Sequence edits to a minibinder against DNA mismatch repair protein MutT

The target is DNA mismatch repair protein MutT from Actinomycetota.

Target sequence: MSPSLNLRTAGLKLYSRLPSVVTQRAVRIAMPSFTLGVMPVISRPDGRVLLVRHSYMAGWGFPGGLVNRRERPEVAVARETREEVGLRIELIGEPAVTVDPFKQVIRVIYPAVPASGVDPMAARPASEEIIEVKWFDPKQLPSLAPEAREALATLERARGGYR

Starting binder sequence: MTDREAYQQVGEEVLAEYLEIFRRRLREEFPGESDEWIDEAVAAFDEFHAPIIAAYVEVARRVGVSPESLRAQQEGFLDAQILHALGLN

Structure prediction before any mutation:
């Protein structure tokens, strides 16, 4: 018996059994907030992109983390990048935004480059949750974590929506 | 129309597409259920997700993503990404 099958069936039956008024109140009370995260997609002049391996998940992802209280997302993404890989970055162009309605997570995806005067090869694991940092050819990407795949696809659509 | 109205319209369009896909999946997965059962499930789904879609649009506005760009970002959202987010891939 699969947990995912039981959860799907139970969730749909629960929704259908509640009166609309009760469901509306329960949803508003139980789900009043969301998590806001940031991710930089950092490119070198040769087009290679920076990926990391986090100790807590499979696959390669982007640096990033949560936006703190009273912190602006563009400040958060710079802070997380310095903390995780020791790299200063400059944000370029228009960001993309993703939403995961089931996890209640919104992410802002920032295209970025290493800041002027920064050696891109100085990027390294700089927090205990980062076990590996590498630059990859975007045409030969490794296996990506789902959130990284979504972020990259969304940014590509924002960049022109073509392919 | 104002910028806020344009963002609100994008949010309404995204949510409406979510509801349409959800309704279609309910009919596929539960073909014997009544229209009333389907309508109630869709109404519950709507109430559950409307707040985060509104927040998503507001975040986009604040970080400088235009309504036009947000619409472009959404073209893939309704295809593969909505199915992934709903666990129906």
């Amino acid at each position: 018996m699969s947990p995912s099958l039981n959860l799907r069936t139970a969730g749909l039956k629960l929704y259908s059994r509640l009166p609309s008024v009760v469901t509306q109140r329960a949803v508003r009370i139980a789900m009043p907030s969301f998590t806001l995260g940031v991710m930089p997609v950092i490119s070198r002049p040769d087009g290679r992109v920076l990926l990391v391996r986090h100790s807590y998940m499979a696959g390669w992802g982007f640096p990033g983390g949560l936006v703190n209280r009273r912190e602006r997302p563009e400040v958060a993404v710079a802070r997380e990048t310095r903390e995780e890989v020791g790299l200063r970055i400059e944000l370029i162009g228009e960001p993309a935004v993703t939403v995961d309605p089931f996890k209640q997570v919104i992410r802002v995806i920032y295209p970025a480059v290493p800041a002027s005067g920064v050696d891109p090869m100085a990027a390294r694991p700089a927090s205990e949750e980062i076990i590996e940092v590498k630059w990859f050819d975007p045409k030969q990407l490794p296996s990506l974590a789902p959130e990284a795949r979504e972020a990259l696809a969304t940014l590509e659509r924002a960049r022109g929506g073509y392919r | 129309m104002t910028d806020r109205e344009a963002y609100q319209q994008v949010g309404e369009e995204v949510l409406a597409e979510y509801l349409e896909i959800f309704r279609r999946r309910l009919r596929e997965e539960f073909p014997g259920e009544s229209d009333e059962w389907i309508d109630e499930a869709v109404a519950a789904f709507d109430e559950f997700h409307a707040p985060i879609i509104a927040a998503y649009v507001e975040v986009a506005r604040r970080v400088g993503v235009s309504p036009e760009s947000l619409r472009a970002q959404q073209e893939g959202f309704l295809d593969a990404q909505i199915l992934h987010a709903l666990g129906l891939n």

All structures and binding effects described here are computed predictions, not measurements.

1. The first candidate carries V63A in binder helix 2, where the valine rests against target P73, P95 and V108. Predicted binding is reduced, and the starting sequence remains the working design. Alanine only grazes target P95 and V108. Binder A60 gains target V97, but binder I52 and Y56 lose target I106, and I52 also loses target Q104. A methyl group is probably too small for this hydrophobic patch.

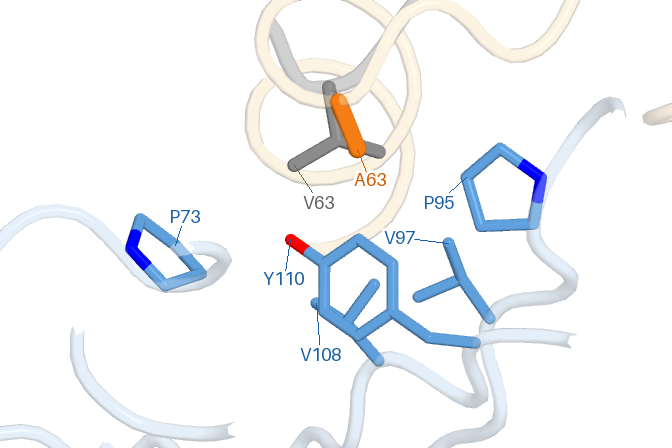
Binder edit V63A, with the old side chain in gray, the new one in orange, and target P73, P95, V97, V108 and Y110 in blue. Each close-up shows one of several predicted models, with close polar atoms joined by dashes; the description keeps to bonds found in a majority of the models.

2. E29K reverses the charge of a helix 1 residue that has no stable contact with the target. The predicted effect is positive, and the edit enters the working design. The binder shifts on the target, but the lysine forms no lasting contact either, so the contacts do not explain the gain.

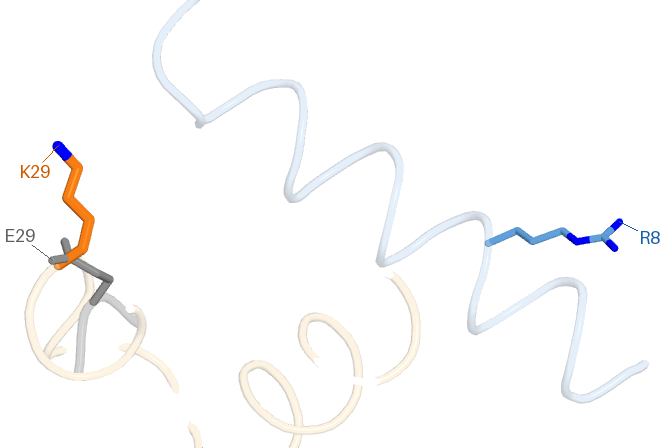
E29K, shown with target R8.

3. A41I replaces a helix 2 alanine that lightly brushes target L14. Predicted binding is essentially unchanged, and the edit is not kept. The binder repositions and the isoleucine lies against target L12, a hydrophobic contact that appears to add little.

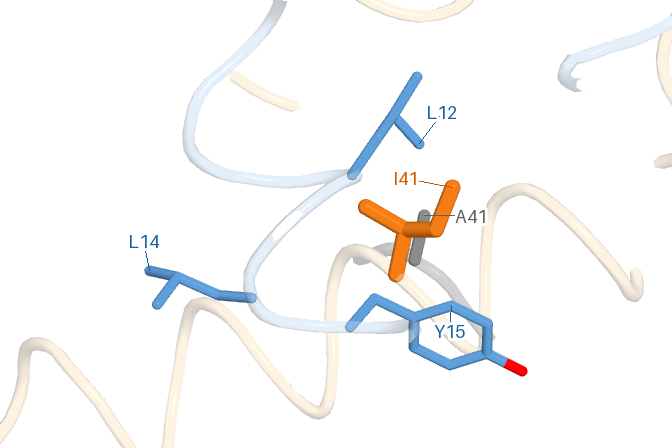
A41I, shown with target L12, L14 and Y15.

4. In helix 3, A72S alters a residue in marginal contact with target R157. The predicted effect is neutral, so alanine stays. Serine touches the same arginine just as lightly, and its hydroxyl apparently finds no hydrogen-bond partner on the target.

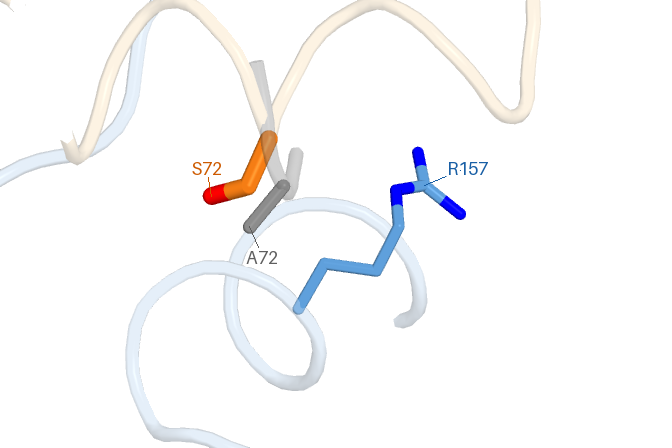
A72S, shown with target R157.

5. A41V returns to the helix 2 alanine beside target L14. This candidate is about level with the working design in predicted binding and is set aside. Valine meets target Y15. Both branched side chains tried here find a hydrophobic partner without benefit, suggesting that the position is peripheral.

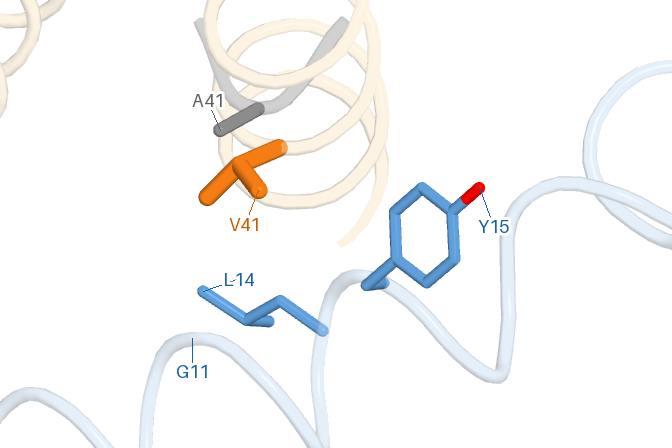
A41V, shown with target G11, L14 and Y15.

6. A85V enlarges a helix 3 residue that sits against target F102. Predicted binding remains about the same, and the working design keeps alanine. Valine contacts the same aromatic ring, so its extra methyl groups probably bury little useful surface.

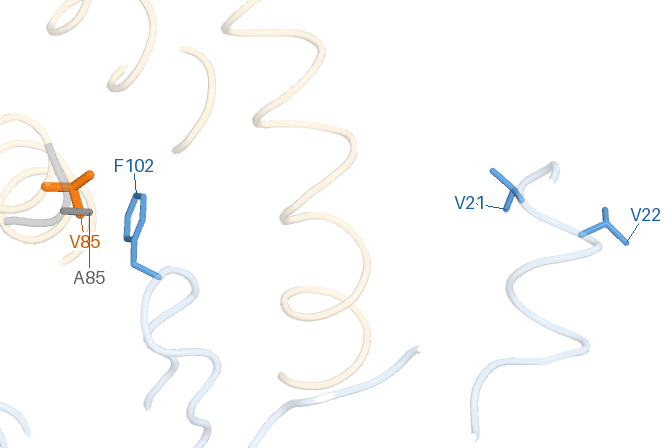
A85V, shown with target V21, V22 and F102.

7. The next candidate is A55I+Q81R. Binder A55, in helix 2, contacts target F34, while binder Q81, in helix 3, hydrogen-bonds to target E150 and the backbone of target V99. The predicted effect is strongly negative, and both edits are dropped. Isoleucine trades target F34 for M31 and I106. Arginine keeps the backbone bond and forms a salt bridge with target E150. The binder moves, and its Y18, F45 and I52 lose target P101, F102 and V99, respectively. Either the rigid, β-branched isoleucine or the longer arginine may force this rearrangement; their effects cannot be separated.

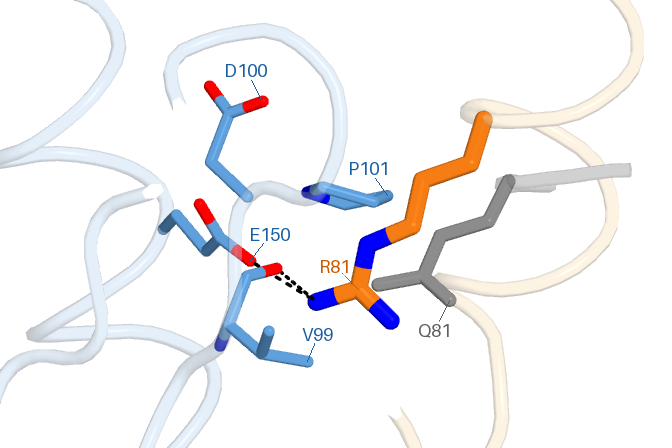
Q81R, shown with target V99, D100, P101 and E150.

8. H84V replaces a helix 3 histidine with no persistent target contact. Predicted binding is improved, and the candidate becomes the working design. Valine has no steady partner either, but the binder settles differently. Binder F48 and F77 now meet target P101, and binder V59 meets target V97. Meanwhile, binder Y18 and H49 leave target P101, and binder F45 leaves target F102. The benefit is probably indirect, arising from this repacking.

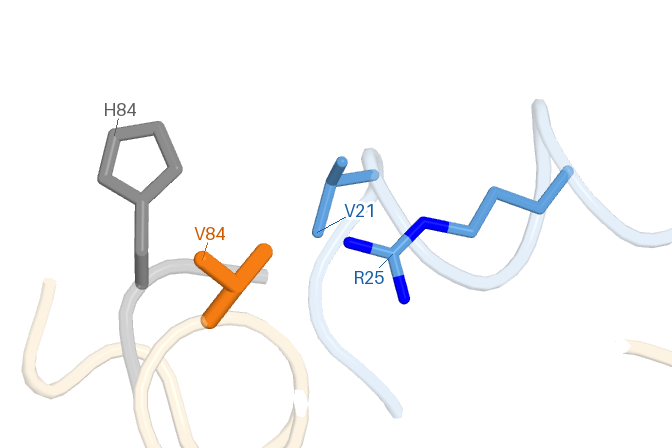
H84V, shown with target V21 and R25.

9. A55L+Q74I changes the helix 2 alanine on target F34 and a helix 3 glutamine that does not stably engage the target. The predicted effect is positive, and both edits are carried forward. In an adjusted pose, leucine retains target F34 and adds M31 and I106, while binder V59 loses target L36. Binder I74 has no regular target partner. Leucine branches farther from the backbone than isoleucine and may fit this hydrophobic patch better than the I55 of candidate 7, although no candidate isolates either edit.

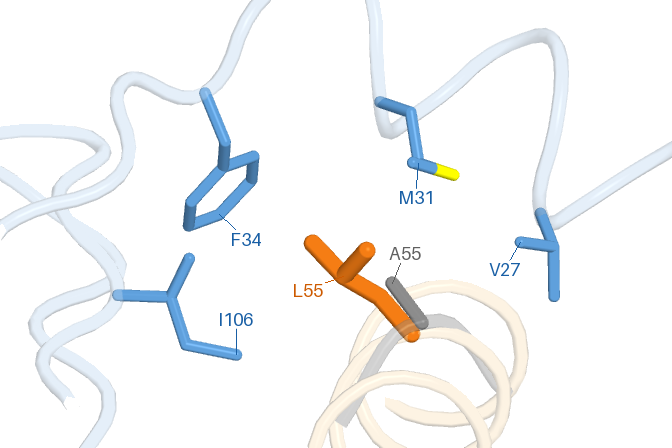
A55L, shown with target V27, M31, F34 and I106, with the old binder laid onto the new pose.

10. E47A+V65T pairs an edit at a helix 2 glutamate, which lacks steady target contacts, with one at a loop valine resting on target P95. Predicted binding is reduced, and neither edit is retained. Alanine likewise has no stable partner, while threonine hydrogen-bonds to the backbone of target P95. The binder shifts and its S69 reaches target Y162. A polar bond that competes with water may not repay the lost hydrophobic packing, but E47A could also contribute.

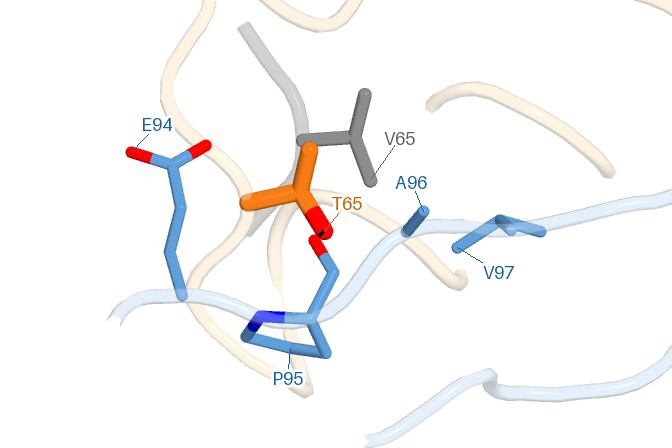
V65T, shown with target E94, P95, A96 and V97.

11. Q73L replaces a helix 3 glutamine that lies against target A96, T154 and A158 and hydrogen-bonds to the backbone of target V97. The predicted effect is negative, so glutamine stays. Leucine keeps the same packing partners in a shifted pose but cannot form the hydrogen bond. The amide therefore seems to supply something that hydrophobic bulk does not.

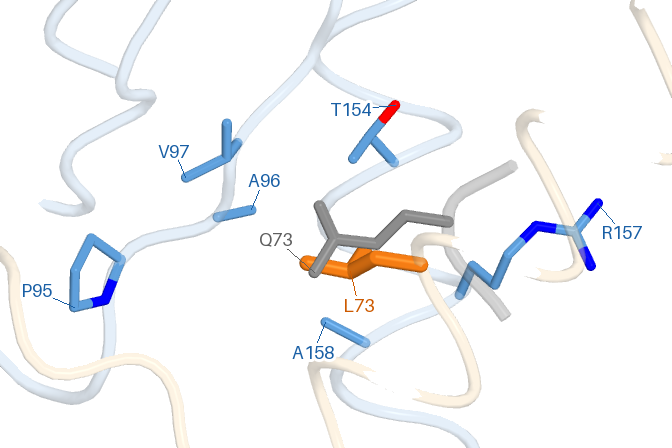
Q73L, shown with target P95, A96, V97, T154, R157 and A158.

12. V63L lengthens the helix 2 valine, which in the working design contacts target P95 and V108. Predicted binding is sharply reduced, and the edit is discarded. Leucine holds only target V108, the binder is displaced, and a hydrogen bond between binder S66 and target E94 is lost. Together with V63A, this suggests a site fitted to valine, which alanine underfills and leucine crowds.

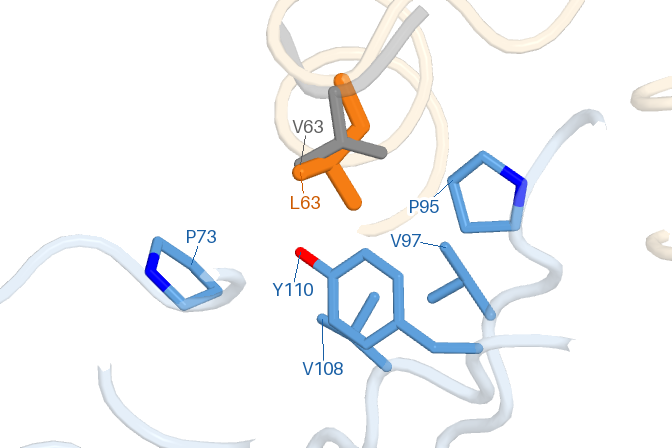
V63L, shown with target P73, P95, V97, V108 and Y110, with the old binder superimposed on the new pose.

13. Q8Y introduces an aromatic ring in helix 1, where the glutamine has no consistent target contact. Predicted binding is effectively unchanged, and the working design stands. The pose changes and tyrosine reaches target T23, a contact that may lie too far from the main interface to matter.

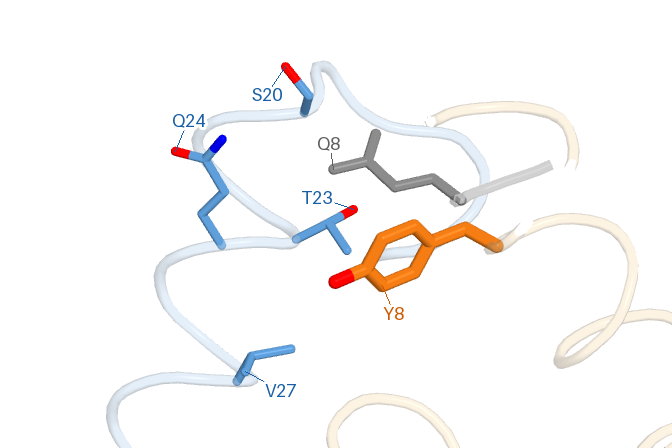
Q8Y, shown with target S20, T23, Q24 and V27.

14. Both edits of A44L+Y56I fall in helix 2. Binder A44 has no stable target partner, while binder Y56 lies over target V97 and V99 and hydrogen-bonds to the V97 backbone. The pair has a negative predicted effect and is not adopted. Leucine gains no steady contact, and isoleucine keeps only target V99. The binder moves, bringing its E47 against target R28. Losing the tyrosine's reach and hydroxyl is the likely cause, though a role for A44L is not excluded.

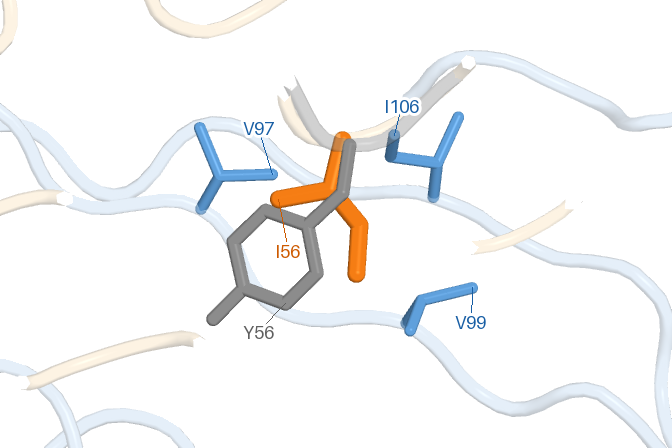
Y56I, shown with target V97, V99 and I106, with the old binder overlaid on the new pose.

15. S69P replaces a serine early in helix 3 that hydrogen-bonds to target E94. The predicted effect is neutral, and serine is retained. Proline gives up that bond and touches target A158 as the binder shifts. The new packing may offset the loss, and proline is often tolerated near the start of a helix.

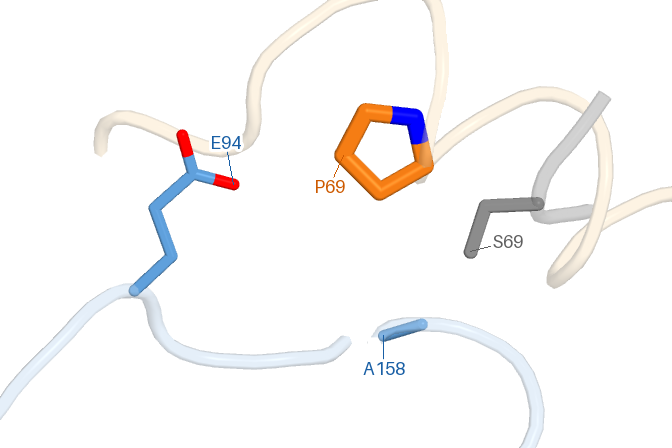
S69P, shown with target E94 and A158.

The best design overall is candidate 9, which carries E29K+A55L+Q74I+H84V. Its predicted binding is greatly improved over the start, and its interface is modelled with confidence.

Final binder sequence: MTDREAYQQVGEEVLAEYLEIFRRRLREKFPGESDEWIDEAVAAFDEFHAPIIALYVEVARRVGVSPESLRAQIEGFLDAQILVALGLN

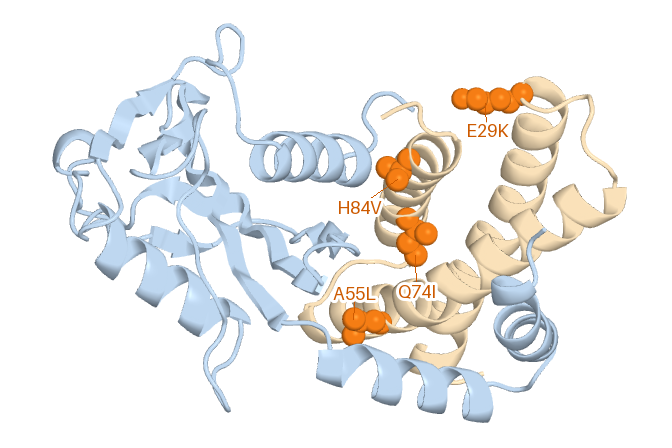
The final complex, with the target in pale blue, the binder in pale orange and side chains that differ from the start as orange spheres.

The predictions favor a binder that covers the target's hydrophobic strands and adjoining loops with well-fitted nonpolar side chains. Binder L55 spans target M31, F34 and I106, and binder V59 covers target V97 and I106. Binder V63 fits against target P95 and V108, with binder V65 also on that proline. Binder F48, I52, F77 and Q81 gather around target P101.

Within this surface, the predictions favor side chains that both pack and hydrogen-bond: tyrosine at binder position 56 and glutamine at 73, each reaching the backbone of target V97. Binder S66 and S69 bond to target E94, although the S69 bond appears replaceable. Binder K29 and V84 are also favored, despite having no steady target contact.

The predictions argue against shrinking or enlarging binder V63 and against removing the amide of binder Q73. Less certainly, because those edits came in pairs, they disfavor isoleucine at binder positions 55 and 56, threonine at 65 and arginine at 81. Added bulk at binder positions 8, 41 and 85 brings no predicted gain.